Biochemist: The target is a pre-mRNA splicing factor, with this sequence: MSRHHPDLVMCRKQSGIAIGRLCDKCDGKCPVCDSYVRPTTLVRICDECSFGNYQNKCVVCGGEGISDAFYCFECTRLEKDRDGCPKIINLGSSRTDLFYQKKTNRTF

The starting minibinder is: SLARRARLRRILIALMEYVRDGSPGLSKKEKRLILRKLRKRRRILKEIKNGEGEDEEQQENIIAYIEYVIMKIIEFIRARNQ

Structure prediction before any mutation:
């Protein structure tokens, strides 16, 4: 299903109008399967994931957002873009921290 | 595919030269960030290997996204000059 660590959990709440962001490391890759994307199907996130501590944070790794996120063609074809907010919400558990890291130089 | 990549490489190099040497109205910070983005896309473009099937599709995705990044940077520069 997802190419991320299997213990990671996506939000899956109903998406709103906010656009998901990606850090420099994740830029250009699908947040569901990590495949390279075309700039066609924008990722929408739920309102909770767009606010507060999550504002402008990478939907995959939590780093500073520098670009809009897109779904890849395969995920769009399989309608995984319709499965709700793909923001990973259990970052910071001890098992998942080793697979993801923030980048600090990612504005533009 | 090979010709398209060569064209994109030339465009990336030309845009980097323009940002570095001839761009009006950009701050030092803006120039550094834009050049970092362009150098990363040039590196990714250089690392593309010719492939068949799924590899070819991934290569086309990478190329299309580089074109998108170039367009967004040109739009940013134009907006700064308004």
């Amino acid at each position: 299903m997802s190419r991320h660590h299997p213990d990671l959990v996506m939000c899956r709440k109903q998406s709103g109008i906010a656009i998901g962001r990606l850090c420099d490391k994740c830029d250009g890759k699908c947040p569901v399967c990590d495949s390279y994307v075309r700039p066609t199907t924008l990722v929408r996130i739920c309102d909770e994931c767009s606010f507060g501590n999550y504002q402008n944070k990478c939907v995959v790794c939590g780093g500073e957002g520098i670009s809009d996120a897109f779904y890849c063609f395969e995920c769009t074809r399989l309608e995984k873009d319709r499965d709700g907010c793909p923001k990973i919400i259990n970052l910071g558990s001890s098992r998942t921290d080793l697979f993801y890291q923030k980048k600090t130089n990612r504005t533009f | 595919s090979l010709a398209r990549r060569a064209r994109l490489r030339r465009i990336l190099i030309a845009l980097m030269e323009y940002v570095r040497d001839g761009s009006p109205g950009l701050s030092k910070k803006e120039k550094r960030l834009i050049l970092r983005k362009l150098r990363k896309r040039r590196r990714i473009l250089k690392e593309i290997k010719n492939g068949e099937g799924e590899d070819e599709e991934q290569q086309e995705n990478i190329i299309a996204y580089i074109e998108y990044v170039i367009m967004k940077i040109i739009e940013f520069i134009r907006a700064r000059n308004q």

All structures and effects here come from computation, not experiment.

Round one is E57L, in the binder's third helix, where E57 grazes target F73. Does it strengthen binding?

Structural biologist: No, predicted binding gets far weaker, and the binder cannot be placed reliably. So light a contact doesn't explain that. The starting design remains our reference, the best so far.

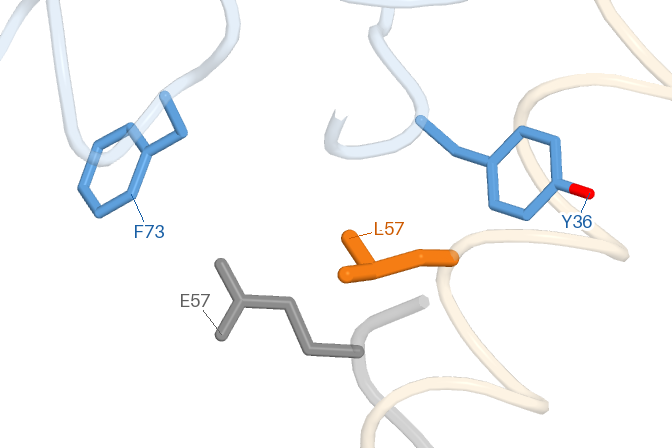
E57L overlaid on the earlier pose near target Y36 and F73, with the old side chain gray, the new one orange and target residues blue. Throughout, dashed lines are the polar contacts of just the one model drawn; the discussion ignores those that don't recur across predictions.

Biochemist: In the binder's second helix, K37 rests against target F108. Does K37R send binding up, down or flat?

Structural biologist: Up, by a large predicted margin, making this the new reference. R37 forms a salt bridge with target D27 and lies against target I66. Binder K40 and R41 gain hydrogen bonds to the target backbone, though K40 loses its salt bridge to target D24. Arginine's broad, charged tip probably suits this acidic loop.

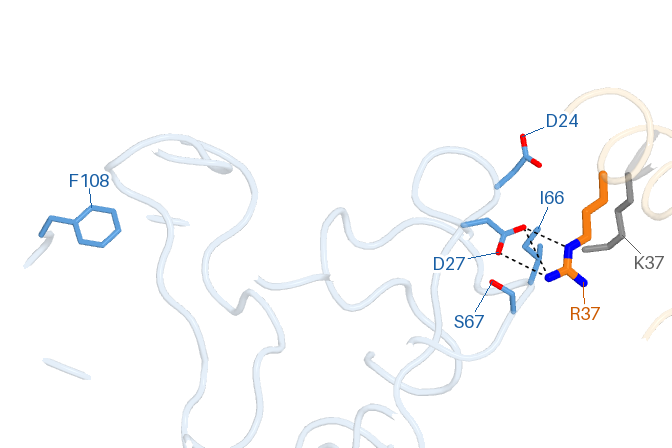
K37R with target D24, D27, I66 and F108.

Biochemist: Next door, binder R36 just brushes target D24. Should R36M bind worse than the reference?

Structural biologist: Yes, far worse in the prediction, with no dependable binding pose. A positive charge near the acidic loop may matter even without close contact.

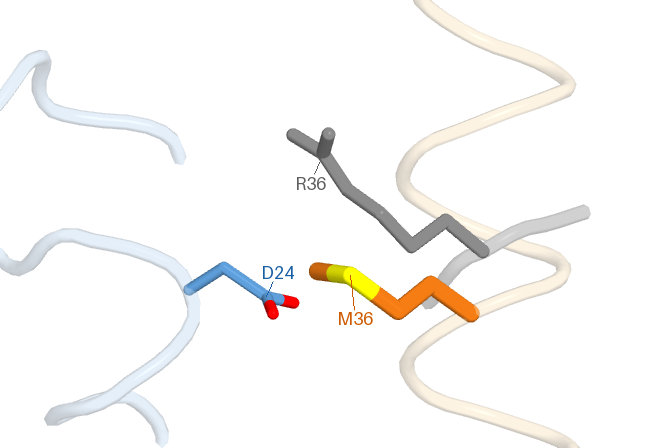
R36M overlaid on the earlier pose beside target D24.

Biochemist: Round four combines K40W, Y65H and Y68I. K40 hydrogen-bonds to the target backbone at D24 and K25. In helix three, Y65 hydrogen-bonds to target D27 and nestles against D27, G28, V37 and F70, while Y68 covers target P39 and F70. Would these swaps compromise the binder's hold?

Structural biologist: Yes, severely, according to the prediction, and no convincing complex emerges. Losing a charge and reshaping two aromatic contacts could each hurt, but the effects can't be separated.

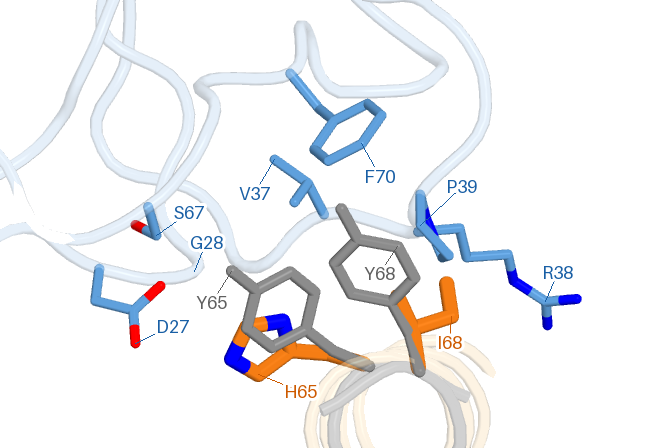
Y65H and Y68I overlaid on the earlier pose, with target D27, V37, P39 and F70.

Biochemist: R41, in helix two, makes a salt bridge and a backbone hydrogen bond with target D27. Does R41M strengthen binding?

Structural biologist: No, computed binding gets much weaker. M41 hardly reaches D27, and its nonpolar side chain probably offers nothing to replace those polar bonds.

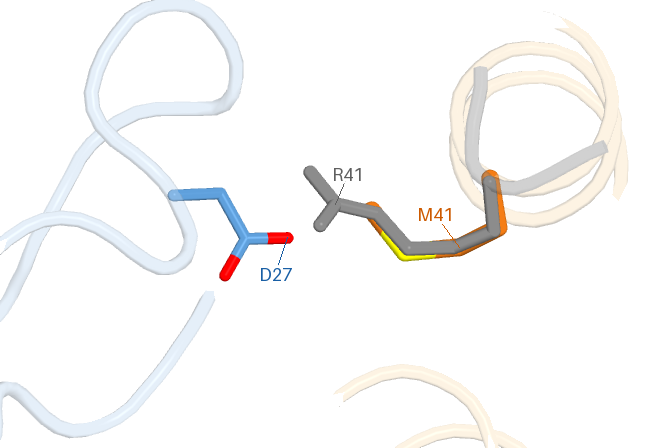
R41M beside target D27.

Biochemist: E57W changes the binder glutamate that skims target F73. Up, down or flat?

Structural biologist: Sharply down in the prediction, with the binder's placement uncertain. As with leucine, the contacts offer no clear reason.

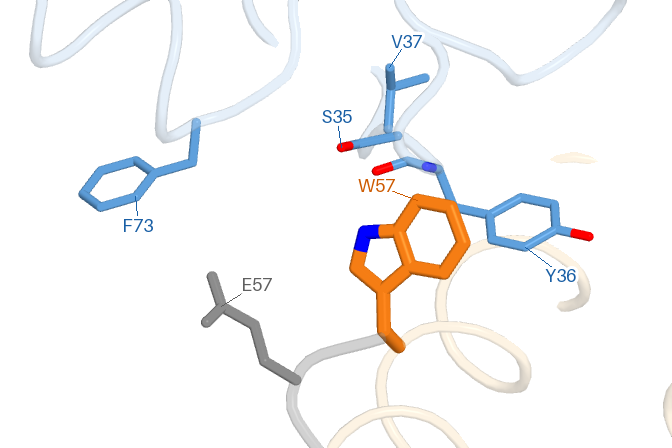
E57W overlaid on the earlier pose, with target S35, Y36, V37 and F73.

Biochemist: Now R36N, N61Q and Y68V. R36 brushes target D24, and Y68 covers target P39 and F70. N61, in helix three, lies along target Y36, V37 and R38, hydrogen-bonding to R38 and the Y36 backbone. Should this variant bind worse?

Structural biologist: Yes, it is expected to bind far worse, and it has no trustworthy pose. Glutamine may be too long for N61's hydrogen bonds, but the lost charge or aromatic ring could equally be responsible.

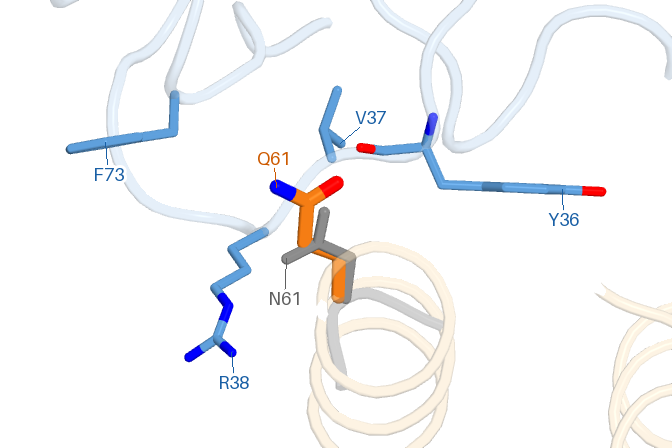
N61Q overlaid on the earlier pose, with target Y36, V37 and R38.

Biochemist: Round eight puts Q58I, A64I and Y68F into helix three. Q58 leans on target Y36, A64 grazes target R38 and P39, and Y68 covers target P39 and F70. Would the hold suffer?

Structural biologist: Yes, the modelled hold is far poorer, with no reliable docking arrangement. Branched isoleucines might fit badly against this loop, though the round isolates no single swap.

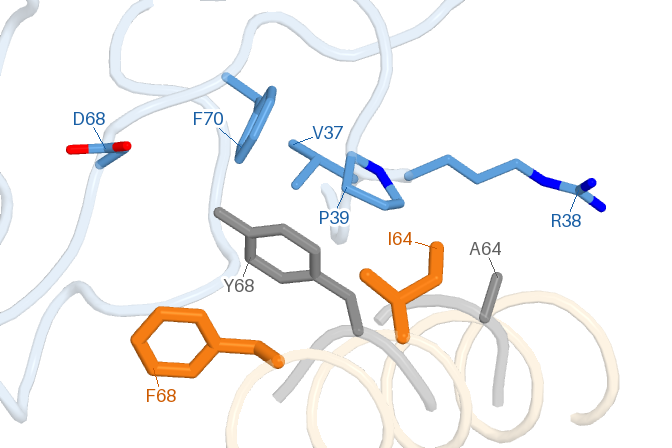
Y68F and A64I overlaid on the earlier pose, with target R38, P39 and F70.

Biochemist: Next come I44L, G53I and I63M. I44, in helix two, only skims target Y36. Neither G53, in a loop, nor I63, in helix three, keeps contact with the target. Do these strengthen binding?

Structural biologist: Yes, predicted binding strengthens, and all three join K37R in the reference. L44 now settles against target Y36, and binder Q58 hydrogen-bonds to that tyrosine's backbone. Binder K40 regains its salt bridge with target D24, while the bonds from K40 and R41 to the target backbone at K25 and D27 disappear. Leucine's shape may fit the ring better, but the credit belongs to the trio.

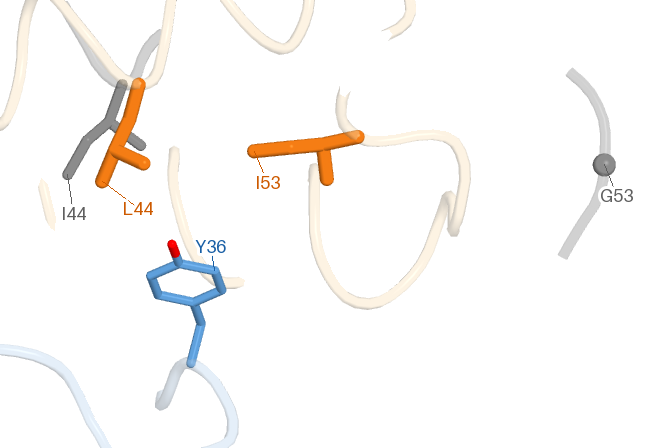
I44L and G53I with target Y36.

Biochemist: Binder R37 pairs with target D27 and lies against I66. Is binding up, down or flat with R37E?

Structural biologist: Far down, as computed. E37 finds a salt bridge with target R106 and touches F108, but it brings negative charge close to target D24 and D27. Binder R36 also loses its salt bridge and packing with D24. Repulsion probably outweighs the new contacts.

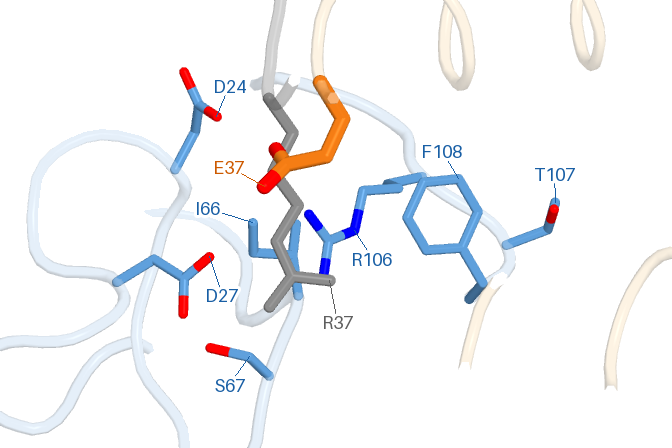
R37E with target D24, D27, I66, R106 and F108.

Biochemist: L44A shortens the binder leucine resting on target Y36. Should it bind worse than the reference?

Structural biologist: Yes, it is predicted to be worse. A44 has no lasting target contact. Binder K40 loses its backbone bond to target D24, and R41 its salt bridge to target D27. New packing by binder I53 on Y36 and K40 on D24 apparently doesn't compensate. Alanine is probably too short to reach the ring.

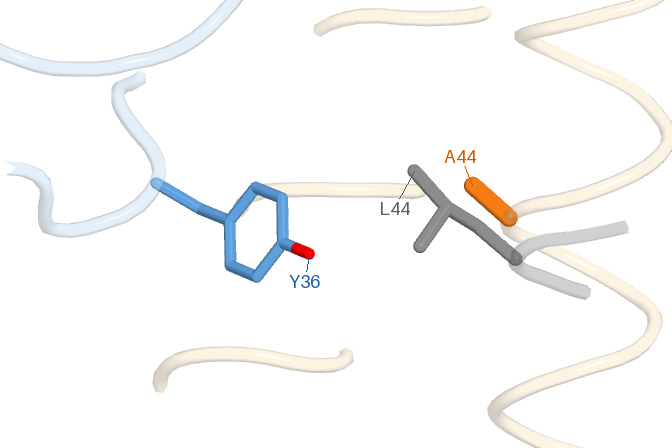
L44A beside target Y36.

Biochemist: I62, in helix three, also sits against target Y36. Would I62V compromise the hold?

Structural biologist: Unlikely; the modelled hold stays about the same. V62 still meets Y36, and binder I53 now joins it, so the smaller branched side chain seems sufficient. The reference keeps I62.

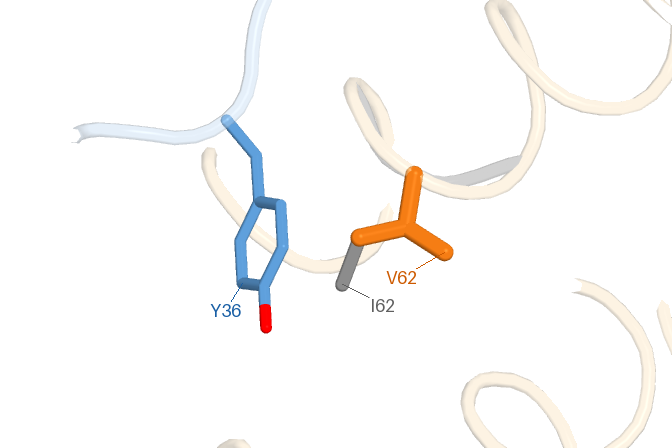
I62V beside target Y36.

Biochemist: Round thirteen is L33R, R41Q and K72Q. R41 forms a salt bridge with target D27, while L33 in helix two and K72 in helix three have no consistent target partner. Does this strengthen binding?

Structural biologist: No, predicted binding is about the same, so the reference stands. R33 grazes target I66, and Q41 only brushes D27. Binder K40 trades its salt bridge with target D24 for backbone hydrogen bonds at K25 and D27. That may help explain why polar glutamine passes where methionine didn't, although the rest of the binder differs too.

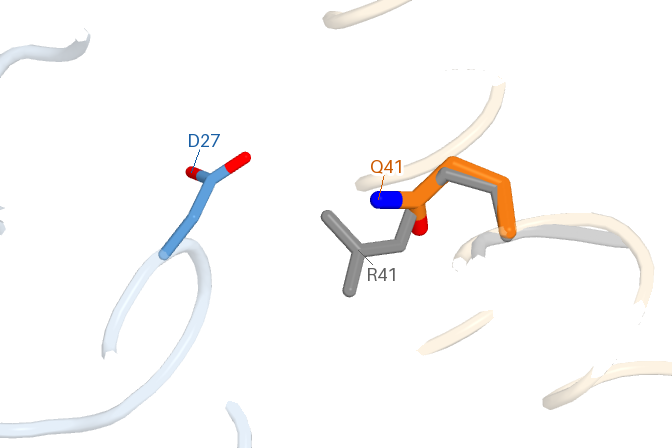
R41Q beside target D27.

Biochemist: E57L returns, now on the current reference, where E57 still grazes target F73. Up, down or flat?

Structural biologist: Flat in the prediction, so it isn't kept. L57 makes no stable target contact. The same swap was very costly in round one, so perhaps the improved interface now tolerates changes at its edge.

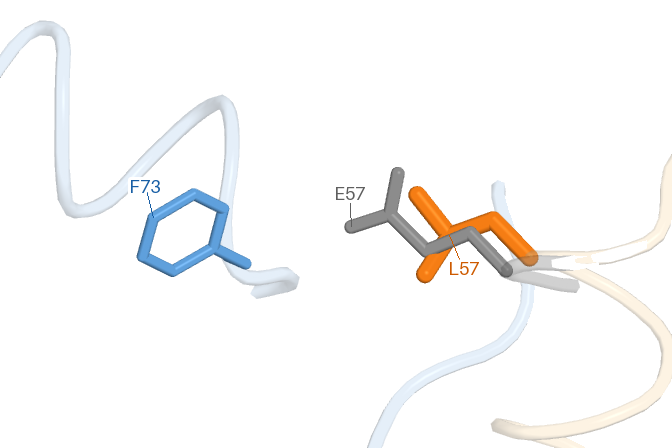
E57L near target F73.

Biochemist: And E57A, trimming that same side chain near target F73? Should it bind worse?

Structural biologist: No, it is expected to roughly match the reference, which stays. A57 also lacks a regular target contact, suggesting that the glutamate contributes little in this design.

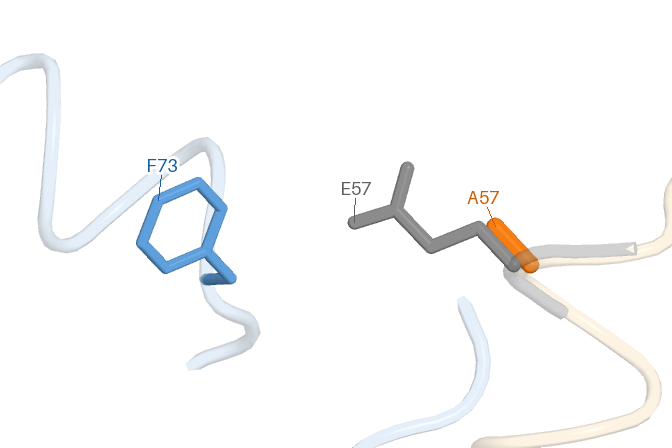
E57A near target F73.

Biochemist: Now R36H, K40N and Y68M. R36 and K40 both form salt bridges with target D24, with R36 also pressing against it and K40 bonding to its backbone. Y68 covers target P39 and F70. Would these loosen the hold?

Structural biologist: Yes, the computed hold is far weaker. H36 hydrogen-bonds to D24, N40 scarcely reaches it, and M68 still lies against P39 and F70. Losing both salt bridges is a plausible cause, though methionine may contribute.

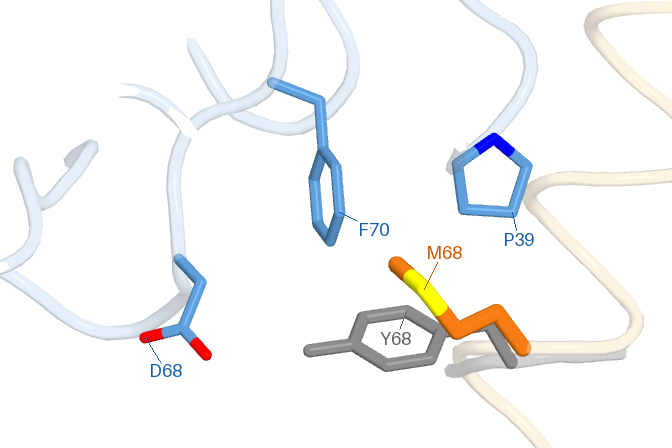
Y68M with target P39, D68 and F70.

Biochemist: Consider R41Q, E60Q and Y68F. R41 pairs with target D27, E60 in helix three skims target R38, and Y68 covers target P39 and F70. Do they strengthen binding?

Structural biologist: No, modelled binding stays about level, and the reference is unchanged. Q41 and Q60 touch those partners only lightly, and binder K40 again exchanges its salt bridge for backbone bonds to target K25 and D27. F68 keeps both packing partners, suggesting that the tyrosine hydroxyl is dispensable here.

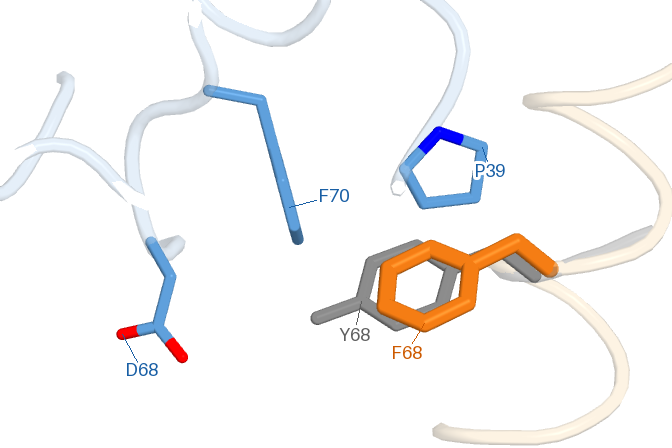
Y68F with target P39, D68 and F70.

Biochemist: Which design comes out best overall?

Structural biologist: The one from round nine, carrying K37R, I44L, G53I and I63M. It has a confidently modelled interface and is predicted to bind far better than the start. Its sequence is: SLARRARLRRILIALMEYVRDGSPGLSKKEKRLILRRLRKRRRLLKEIKNGEIEDEEQQENIMAYIEYVIMKIIEFIRARNQ

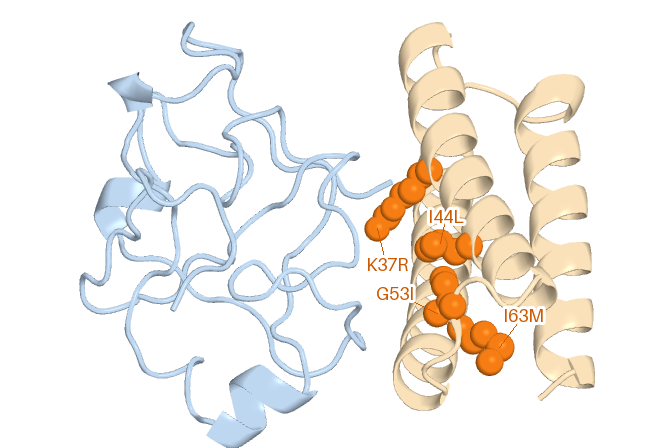
The whole final complex, with the target pale blue, the binder pale orange and side chains that differ from the start as orange spheres.

Biochemist: So what does this target want from a binder?

Structural biologist: The predictions favor positive side chains on helix two facing target D24 and D27. The clearest case is arginine at binder position 37, supported by R36 and K40, though K40 changes only in combinations. Position 41 works with arginine and tolerates glutamine in the combinations tried.

Around target Y36, they favor hydrophobic side chains long enough to reach the ring: leucine at binder position 44, and isoleucine or valine at 62. The best design also uses Q58 and N61 to hydrogen-bond to that tyrosine's backbone, Y65 to span target D27, G28, V37 and F70, and Y68 to cover target P39 and F70, where phenylalanine can also serve. Those four positions never change alone, so their individual importance is less certain.

The predictions argue against negative charge at binder position 37, methionine at 36 or 41, and alanine at 44. Bulky hydrophobic residues at 57 are neutral at best and can be very costly, as can replacing several of the charged and aromatic contacts at once.